The target was a bacterial copper chaperone.

Target sequence: MKVKIKVPDMHCDHCKMTLEQSVGSLEGVSSVTVDLDARVVEADGEFELDDVVSAITNSGYSAREILDIQ

Starting nanobody, numbered sequentially along the chain: QVKLEESGGGSVQTGGSLRLTCAASGRSISYYVMGWFRQAPGKEREFVSGISLGGRGTGYADSVKGRFTISRDNAKNTVDLQMNSLKPEDTAIYYCAASTFLTVLQRESEVAYWGQGTQVTVSS

In silico complex, binder last:
Amino acid sequence: MKVKIKVPDMHCDHCKMTLEQSVGSLEGVSSVTVDLDARVVEADGEFELDDVVSAITNSGYSAREILDIQ
Amino acid sequence: QVKLEESGGGSVQTGGSLRLTCAASGRSISYYVMGWFRQAPGKEREFVSGISLGGRGTGYADSVKGRFTISRDNAKNTVDLQMNSLKPEDTAIYYCAASTFLTVLQRESEVAYWGQGTQVTVSS
């Protein structure tokens, strides 16, 4: 599964590194890509979507919308 | 695409109970924030209840708080609305709704997929 999530309050390289670490540490996540310009977090692997959303919100960021699921 | 089908509607007396079920097919509801809306004759469709992806967050319209309970079962791919202490003003077509937004569903504009609706009639 590959998911793209809009995270509108992600503004800086620290935000990117925090989210890459938090989401990338989840069981079943094979890779994570953070696009600061688009304000998007992309996760790839076999995981529960709610766990990715929780990792984003527990890090202090907003998970606003699922833009794509593959 | 997810397809939504409601069941459990019918006629009951004031003070009665009904349980509505929304069965989904085509895709898992684990990807959606889910909810219920209703439309009474001559009125606009209004929010009833919503539930988050994991089921931890719920929301209710003021008119149904304490009487209705939303729940989801991702393994069965269903969302339920338990309706207790029913009143004639609850008479409406009830619609299951799915959203790609991640906050608890509250507005019709957030809905991506609708069910066909099921009639609930509450008599005096």
């Amino acid at each position: 599964m590959k998911v793209k999530i809009k995270v509108p309050d992600m503004h800086c390289d620290h935000c990117k590194m925090t989210l890459e670490q938090s989401v990338g540490s989840l069981e079943g996540v094979s890779s994570v890509t953070v696009d600061l310009d688009a304000r998007v977090v992309e996760a790839d692997g076999e995981f529960e979507l709610d766990d990715v959303v929780s990792a984003i919100t527990n890090s202090g960021y907003s998970a606003r919308e699922i833009l794509d699921i593959q | 695409q997810v397809k939504l089908e409601e069941s459990g509607g019918g006629s009951v007396q004031t003070g009665g109970s009904l349980r509505l079920t929304c069965a989904a097919s085509g895709r898992s509801i684990s990807y959606y924030v889910m909810g219920w809306f209703r439309q009474a004759p001559g009125k606009e469709r209004e929010f009833v209840s919503g539930i988050s992806l994991g089921g931890r967050g719920t929301g209710y319209a003021d008119s149904v708080k304490g009487r209705f309970t939303i729940s989801r079962d991702n393994a069965k791919n269903t969302v339920d609305l338990q309706m207790n202490s029913l009143k004639p003003e609850d008479t409406a077509i009830y619609y299951c709704a799915a959203s790609t937004f991640l906050t608890v569903l509250q507005r019709e504009s957030e809905v991506a997929y609708w069910g066909q609706g099921t009639q609930v009639t509450v008599s005096s």

All structures and changes in binding described here were computed, and none was measured.

The first mutant, with histidine in place of Tyr31 and alanine in place of Gly54, ranked about level with the starting nanobody, which remained the baseline. In CDR1, Tyr31 had rested against the target's Met1, Leu49 and Ile69, and the smaller histidine ring kept Leu49 and Ile69 but lost Met1. In CDR2, alanine only grazed the target's Asp50, as glycine had.

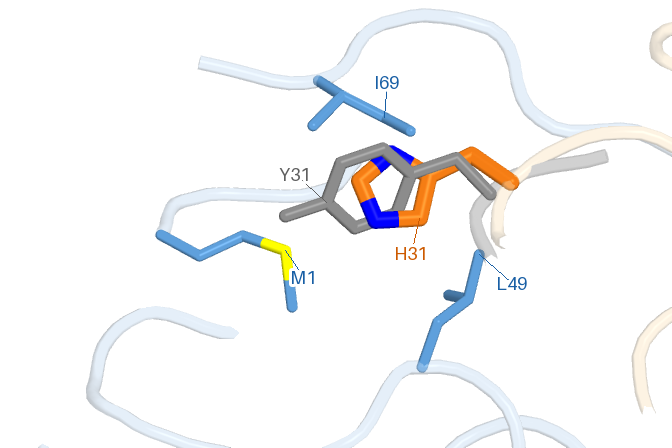
Histidine in place of Tyr31 near the target's Met1, Leu49 and Ile69, with the old side chain in gray, the new one in orange and target residues in blue. Only one of the repeated predictions is pictured each time, with dashes for its possible hydrogen bonds; some don't hold up in repeat predictions, and the text doesn't count them.

A mutant with histidine in place of Arg27, isoleucine in place of Gly54 and of Thr100, and phenylalanine in place of Leu102 ranked far worse and gave no reliable model of the complex. Arg27 and Gly54 had been marginal to the interface. In CDR3, however, Thr100 and Leu102 had made main-chain hydrogen bonds to the target's Ile66 and Arg64, along the edge of a strand. Added bulk may have disturbed this pairing, but no single change could be blamed.

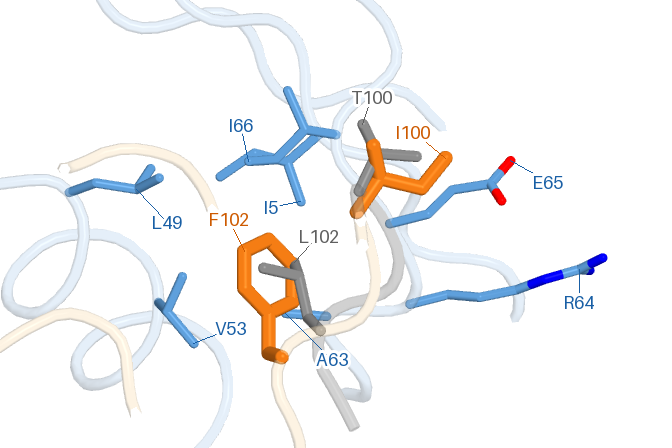
Phenylalanine in place of Leu102 and isoleucine in place of Thr100, with target residues including Val53, Arg64 and Ile66.

Lysine in place of Phe101, with methionine in place of Leu102, was predicted to be strongly deleterious. Phe101 had lain against the target's Glu65, and Leu102 had nestled among Val53, Ala63, Arg64, Glu65 and Ile66. No dependable binding mode emerged, perhaps because two flexible side chains fitted this surface less snugly than the ring and branched chain they replaced.

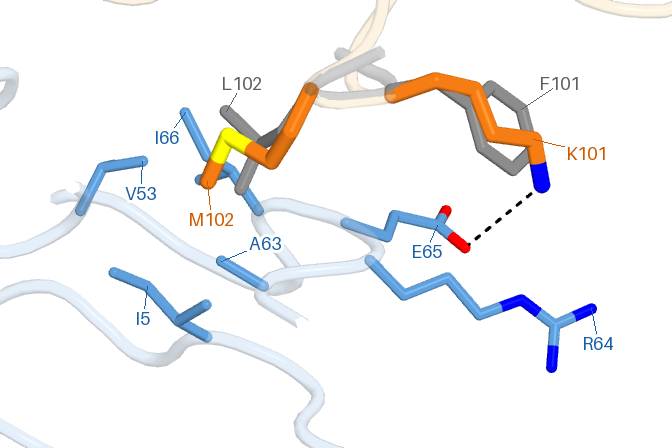
Methionine in place of Leu102 and lysine in place of Phe101, near the target's Val53 and Ala63 to Ile66.

The next mutant carried glutamine in place of Ser30, asparagine in place of Thr100, valine in place of Leu102 and phenylalanine in place of Thr103. It ranked worse, and its position on the target was uncertain. Ser30 and Thr103 had only brushed the target's Leu49 and Arg64, so the changes at the strand-pairing positions were the likelier cause. Valine, for instance, would reach less far toward the target's Val53 than leucine.

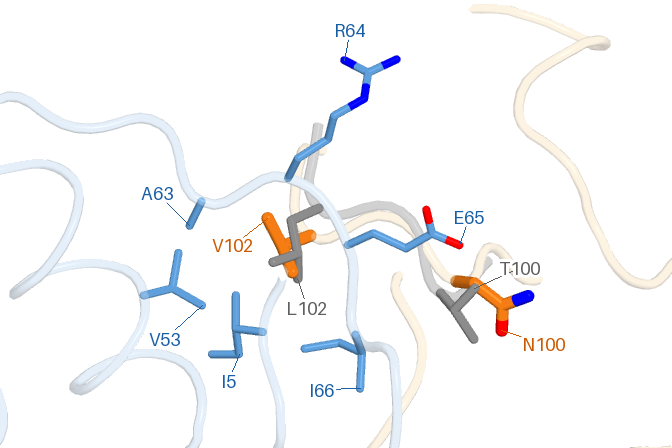
Valine in place of Leu102 and asparagine in place of Thr100, with the target's Val53, Arg64 and Ile66 among the residues drawn.

Phenylalanine in place of Leu53, together with tyrosine in place of Leu102, ranked much worse. Leu53 of CDR2 had contacted Leu49 and Asp50 on a target helix, but the new rings could not be placed with confidence. One possibility was that the tyrosine hydroxyl lacked room or a partner in the largely nonpolar site that Leu102 had filled.

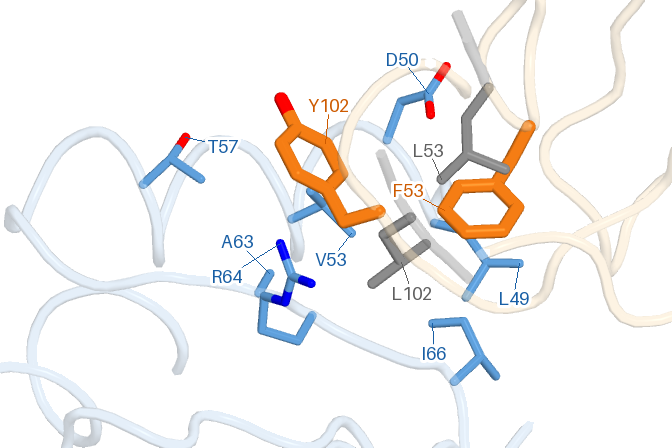
Tyrosine in place of Leu102 and phenylalanine in place of Leu53, near target residues including Leu49, Asp50, Val53 and Ile66.

With glutamate in place of Arg56 and asparagine in place of Phe101, the predicted effect was deleterious and the complex was poorly defined. Arg56 of CDR2 had formed a salt bridge with the target's Asp50 and a hydrogen bond to its Ser54. Glutamate would be expected to repel Asp50, while asparagine offered less surface than phenylalanine to cover the target's Glu65.

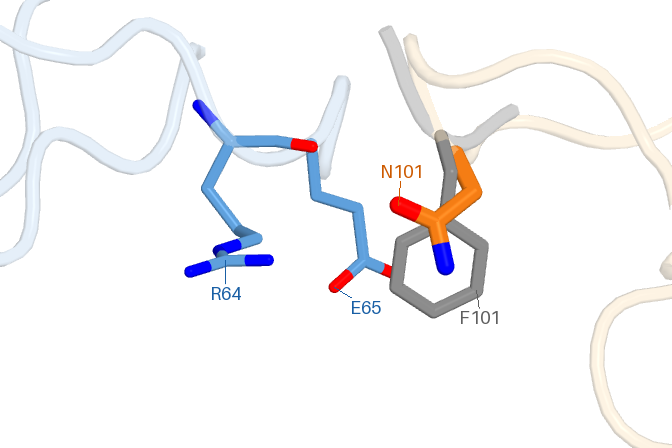
Asparagine in place of Phe101, beside the target's Arg64 and Glu65.

A mutant combining tyrosine in place of Arg27 with aspartate in place of Arg56 ranked worse, again without a trustworthy complex. Arg27 had scarcely reached the target's Ile69, which pointed to the charge reversal near its Asp50 as the more probable cause. The starting nanobody was still the baseline.

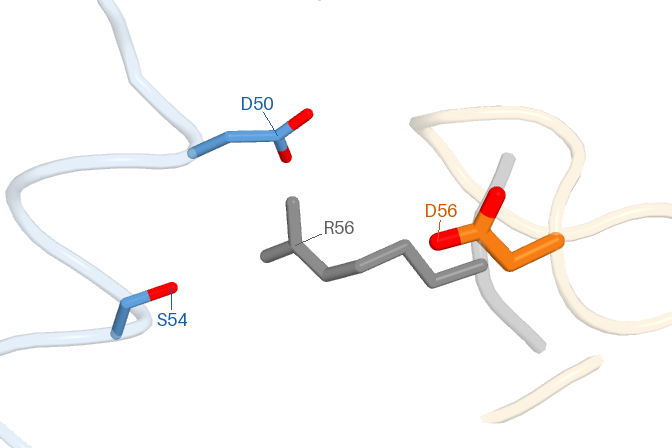
Aspartate in place of Arg56, with the target's Asp50 and Ser54.

Histidine in place of Tyr31, paired with aspartate in place of Leu105, ranked far better and became the baseline. His31 again contacted the target's Leu49 and Ile69 without Met1, while position 105 in CDR3 made no lasting target contact before or after. The contacts therefore did not explain the gain. The earlier neutral mutant containing His31 hinted at a role for Asp105, perhaps through loop shape, although that change was never tested alone.

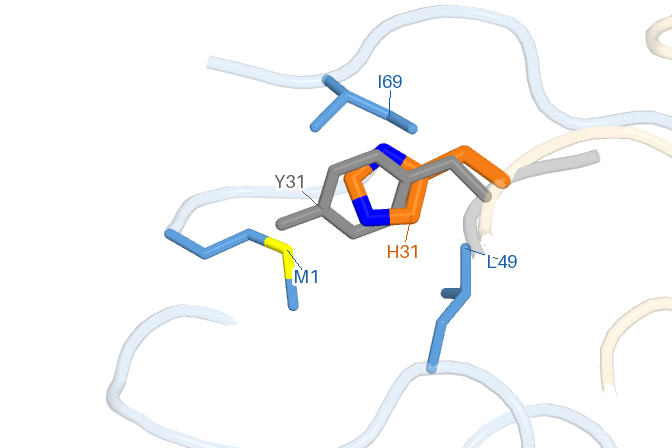
Histidine in place of Tyr31, shown with the target's Met1, Leu49 and Ile69.

Isoleucine in place of Asp105 and arginine in place of Gln106 were together predicted to be highly deleterious. Neither position engaged the target steadily in either design, yet the binder's Phe101 lost the contact with the target's Arg64 that it had made in the baseline. This suggested that the outer part of CDR3 influenced how its binding segment was presented.

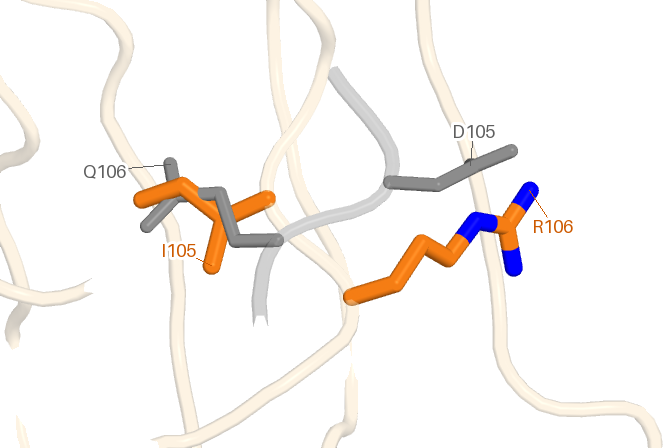
Isoleucine in place of Asp105 and arginine in place of Gln106, with no target residue close enough to be drawn.

The mutant with isoleucine in place of Arg56 and leucine in place of Phe101 ranked far below the baseline. Leucine preserved the contacts of Phe101 with the target's Arg64 and Glu65. Isoleucine, which has no side-chain donor, gave up the hydrogen bond from Arg56 to the target's Ser54 and found no steady contact instead. This was the more visible loss, though poorer packing by leucine could not be excluded.

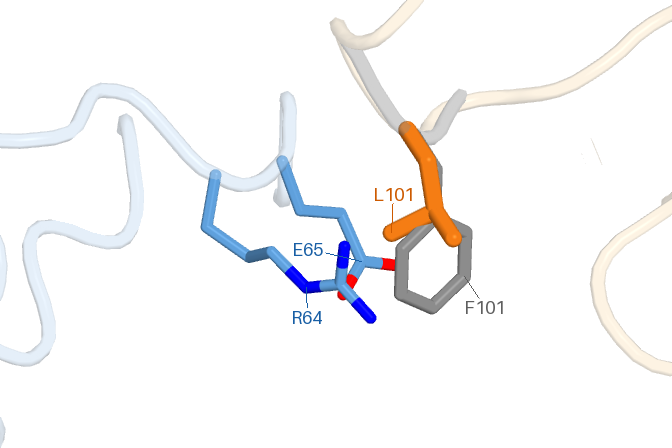
Leucine in place of Phe101, next to the target's Arg64 and Glu65.

Arginine in place of Leu53, with tyrosine in place of Leu102, ranked much worse and yielded no credible complex. Both leucines had touched nonpolar target residues: Leu49 for the first, and Val53, Ala63 and Ile66 for the second. Introducing a charge and a hydroxyl there may have been costly.

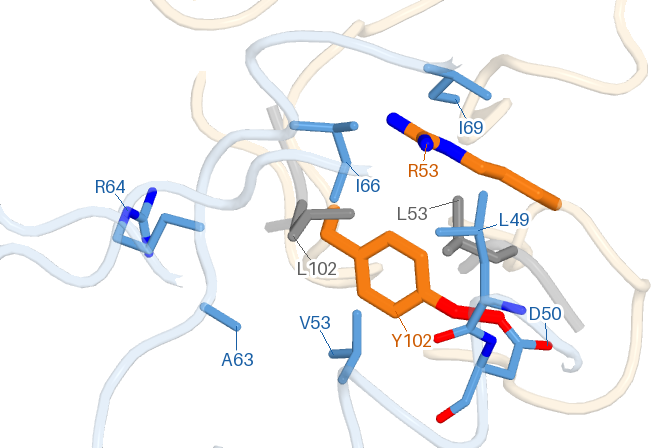
Tyrosine in place of Leu102 and arginine in place of Leu53, with target residues including Leu49, Asp50, Val53 and Ile66.

Phenylalanine in place of His31 and leucine in place of Gly54 were jointly predicted to be deleterious. Both added contacts, as Phe31 reached the target's Met1 besides Leu49 and Ile69, and Leu54 pressed against its Asp50. However, the binder's Arg56 lost its hydrogen bond to the target's Ser54, possibly because the bulky leucine crowded CDR2.

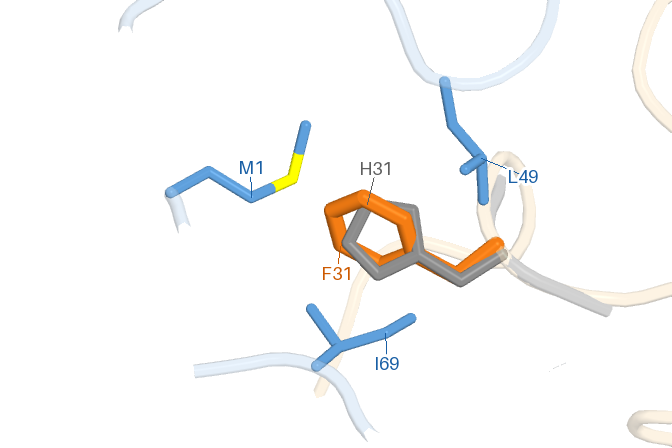
Phenylalanine in place of His31, near the target's Met1, Leu49 and Ile69.

Alanine in place of Gly54, combined with phenylalanine in place of Leu102, was predicted to be beneficial, and both changes entered the baseline. Ala54 now sat against the target's Asp50. Phe102 kept the contacts of leucine, including the main-chain bond to the target's Arg64, and extended to its Ile5. The site evidently had room for a nonpolar ring, so the poor rank of the earlier Phe102 mutant probably reflected its other changes or its different background.

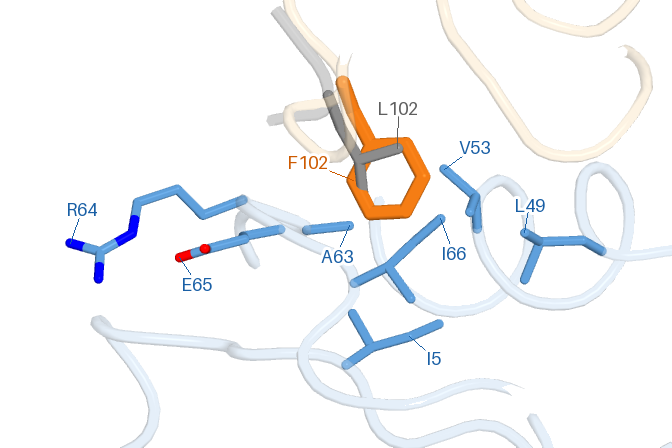
Phenylalanine in place of Leu102, among target residues including Ile5, Val53, Ala63 and Ile66.

With leucine in place of His31 and alanine in place of Phe102, the nanobody ranked far worse and could not be positioned reliably. In the baseline, His31 had touched the target's Met1, Leu49 and Ile69, and Phe102 had filled the space bounded by its Ile5, Val53, Ala63 and Ile66. A methyl group would leave most of that space empty, although the loss of the ring at position 31 may also have mattered.

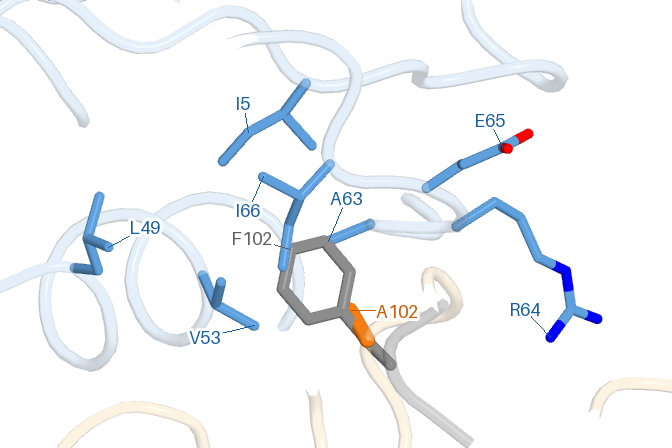
Alanine in place of Phe102, with the target's Ile5, Val53, Ala63 and Ile66 among the residues drawn.

Histidine in place of Ser52, with glutamate in place of Thr103, ranked better and was carried forward. Ser52 had made no persistent target contact, whereas His52 lightly touched the target's Asp50 and Val53, and the binder's Arg56 gained packing against Asp50. Like the threonine before it, Glu103 had no steady partner on the target. A closer fit of CDR2 to the helix was a plausible explanation, but the two changes were not separated.

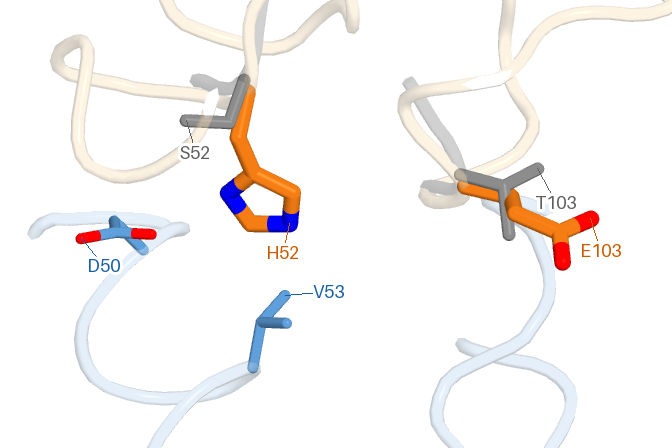
Histidine in place of Ser52 and glutamate in place of Thr103, with the target's Asp50 and Val53.

The following mutant had threonine in place of Val33, phenylalanine in place of Leu53, and leucine in place of both Phe102 and Gln106. It ranked better and became the baseline. Phe53 added the target's Val53 to the existing contacts with Leu49 and Asp50, and the binder's Thr100 gained a hydrogen bond to the target's Glu65. Positions 33 and 106 still had no steady target contact.

These gains apparently outweighed several losses. The restored Leu102 lacked the contacts of Phe102 with the target's Ile5 and Glu65, His31 left the target's Met1, and Arg56 no longer bonded to the target's Ser54. The tolerance of Phe53 also cast suspicion on Tyr102 in the earlier mutant that had combined them.

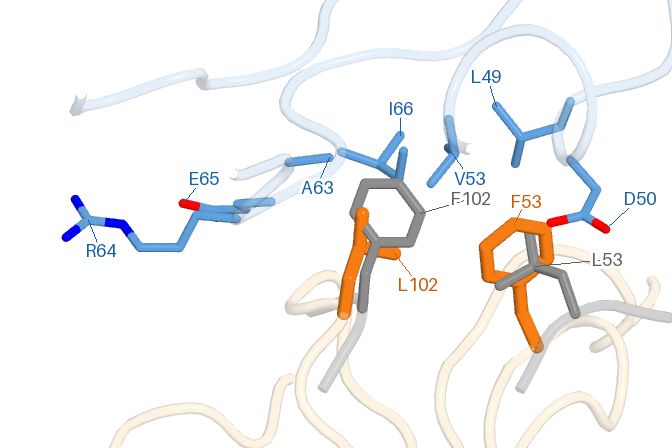
Leucine in place of Phe102 and phenylalanine in place of Leu53, near target residues including Leu49, Asp50, Val53 and Ile66.

Lysine in place of Thr100, with tyrosine in place of Phe101, ranked worse. Lys100 kept the main-chain bond to the target's Ile66 but lost the hydrogen bond that threonine had made to Glu65, and it formed no salt bridge there. Tyr101 still lay against the target's Arg64 and Glu65 and made its own hydrogen bond to Glu65, which seemingly did not compensate.

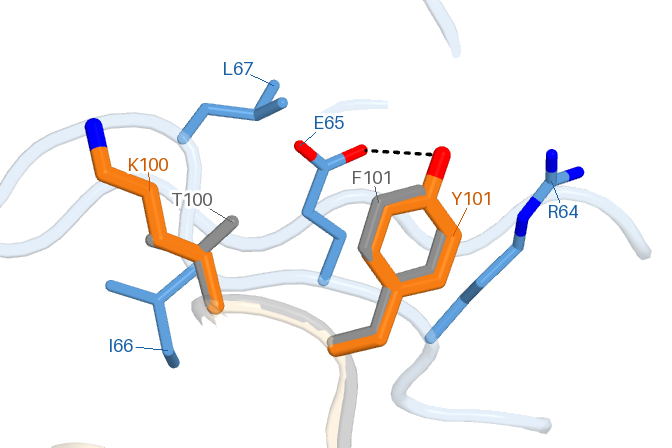
Lysine in place of Thr100 and tyrosine in place of Phe101, beside the target's Arg64 to Leu67.

A mutant with isoleucine in place of Phe53, glycine in place of Arg56, serine in place of Thr100 and methionine in place of Leu102 was predicted to be severely deleterious. No convincing complex was obtained. Glycine removed the side chain that had formed the baseline's salt bridge with the target's Asp50, and the other changes altered residues that had met both the helix and the strand. Their individual effects could not be resolved.

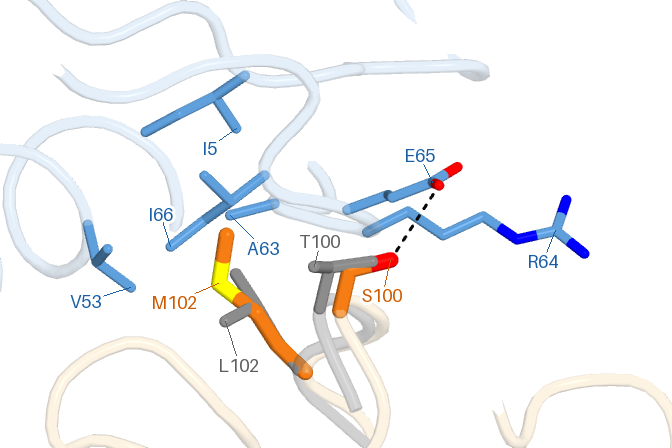
Methionine in place of Leu102 and serine in place of Thr100, with target residues including Val53, Arg64, Glu65 and Ile66.

The best design overall differed from the start by His31, Thr33, His52, Phe53, Ala54, Glu103, Asp105 and Leu106. It ranked far better than the starting nanobody, and its interface was predicted with confidence.

Final sequence: QVKLEESGGGSVQTGGSLRLTCAASGRSISHYTMGWFRQAPGKEREFVSGIHFAGRGTGYADSVKGRFTISRDNAKNTVDLQMNSLKPEDTAIYYCAASTFLEVDLRESEVAYWGQGTQVTVSS

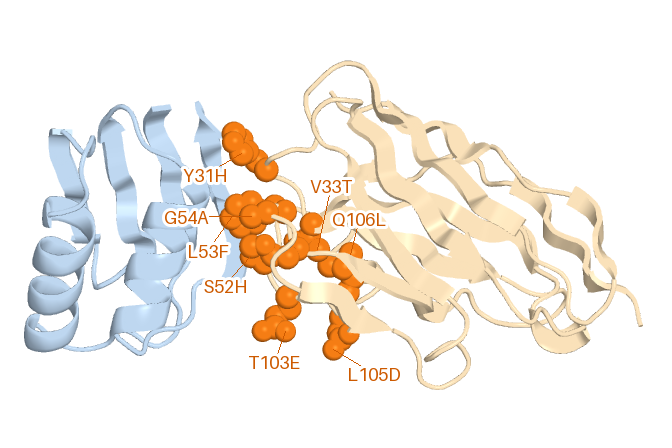
The final complex, with the target in pale blue, the nanobody in pale orange and the side chains that differ from the start as orange spheres.

Overall, the predictions favored a binder that engaged both the target's strand from Arg64 to Ile66 and its helix from Leu49 to Ser54. On the strand, they favored main-chain pairing through binder positions 100 and 102, with Thr100 bonded to Glu65 and Phe101 lying over Arg64 and Glu65. Position 102 suited leucine or phenylalanine, set against the target's Val53, Ala63 and Ile66. On the helix, the preferred binder residues were the positively charged Arg56 at Asp50, a nonpolar residue such as Phe53 over Leu49 and Val53, and the small Ala54. The ring of His31 covered the target's Leu49 and Ile69, and Asp105 accompanied the largest gain without a steady target contact.

The predictions disfavored mutants that replaced the binder's Arg56, Thr100 or Phe101, put a bulky residue at position 54, or put alanine, valine, methionine or tyrosine at position 102. Every mutant carried more than one change, so these preferences were inferred from combinations.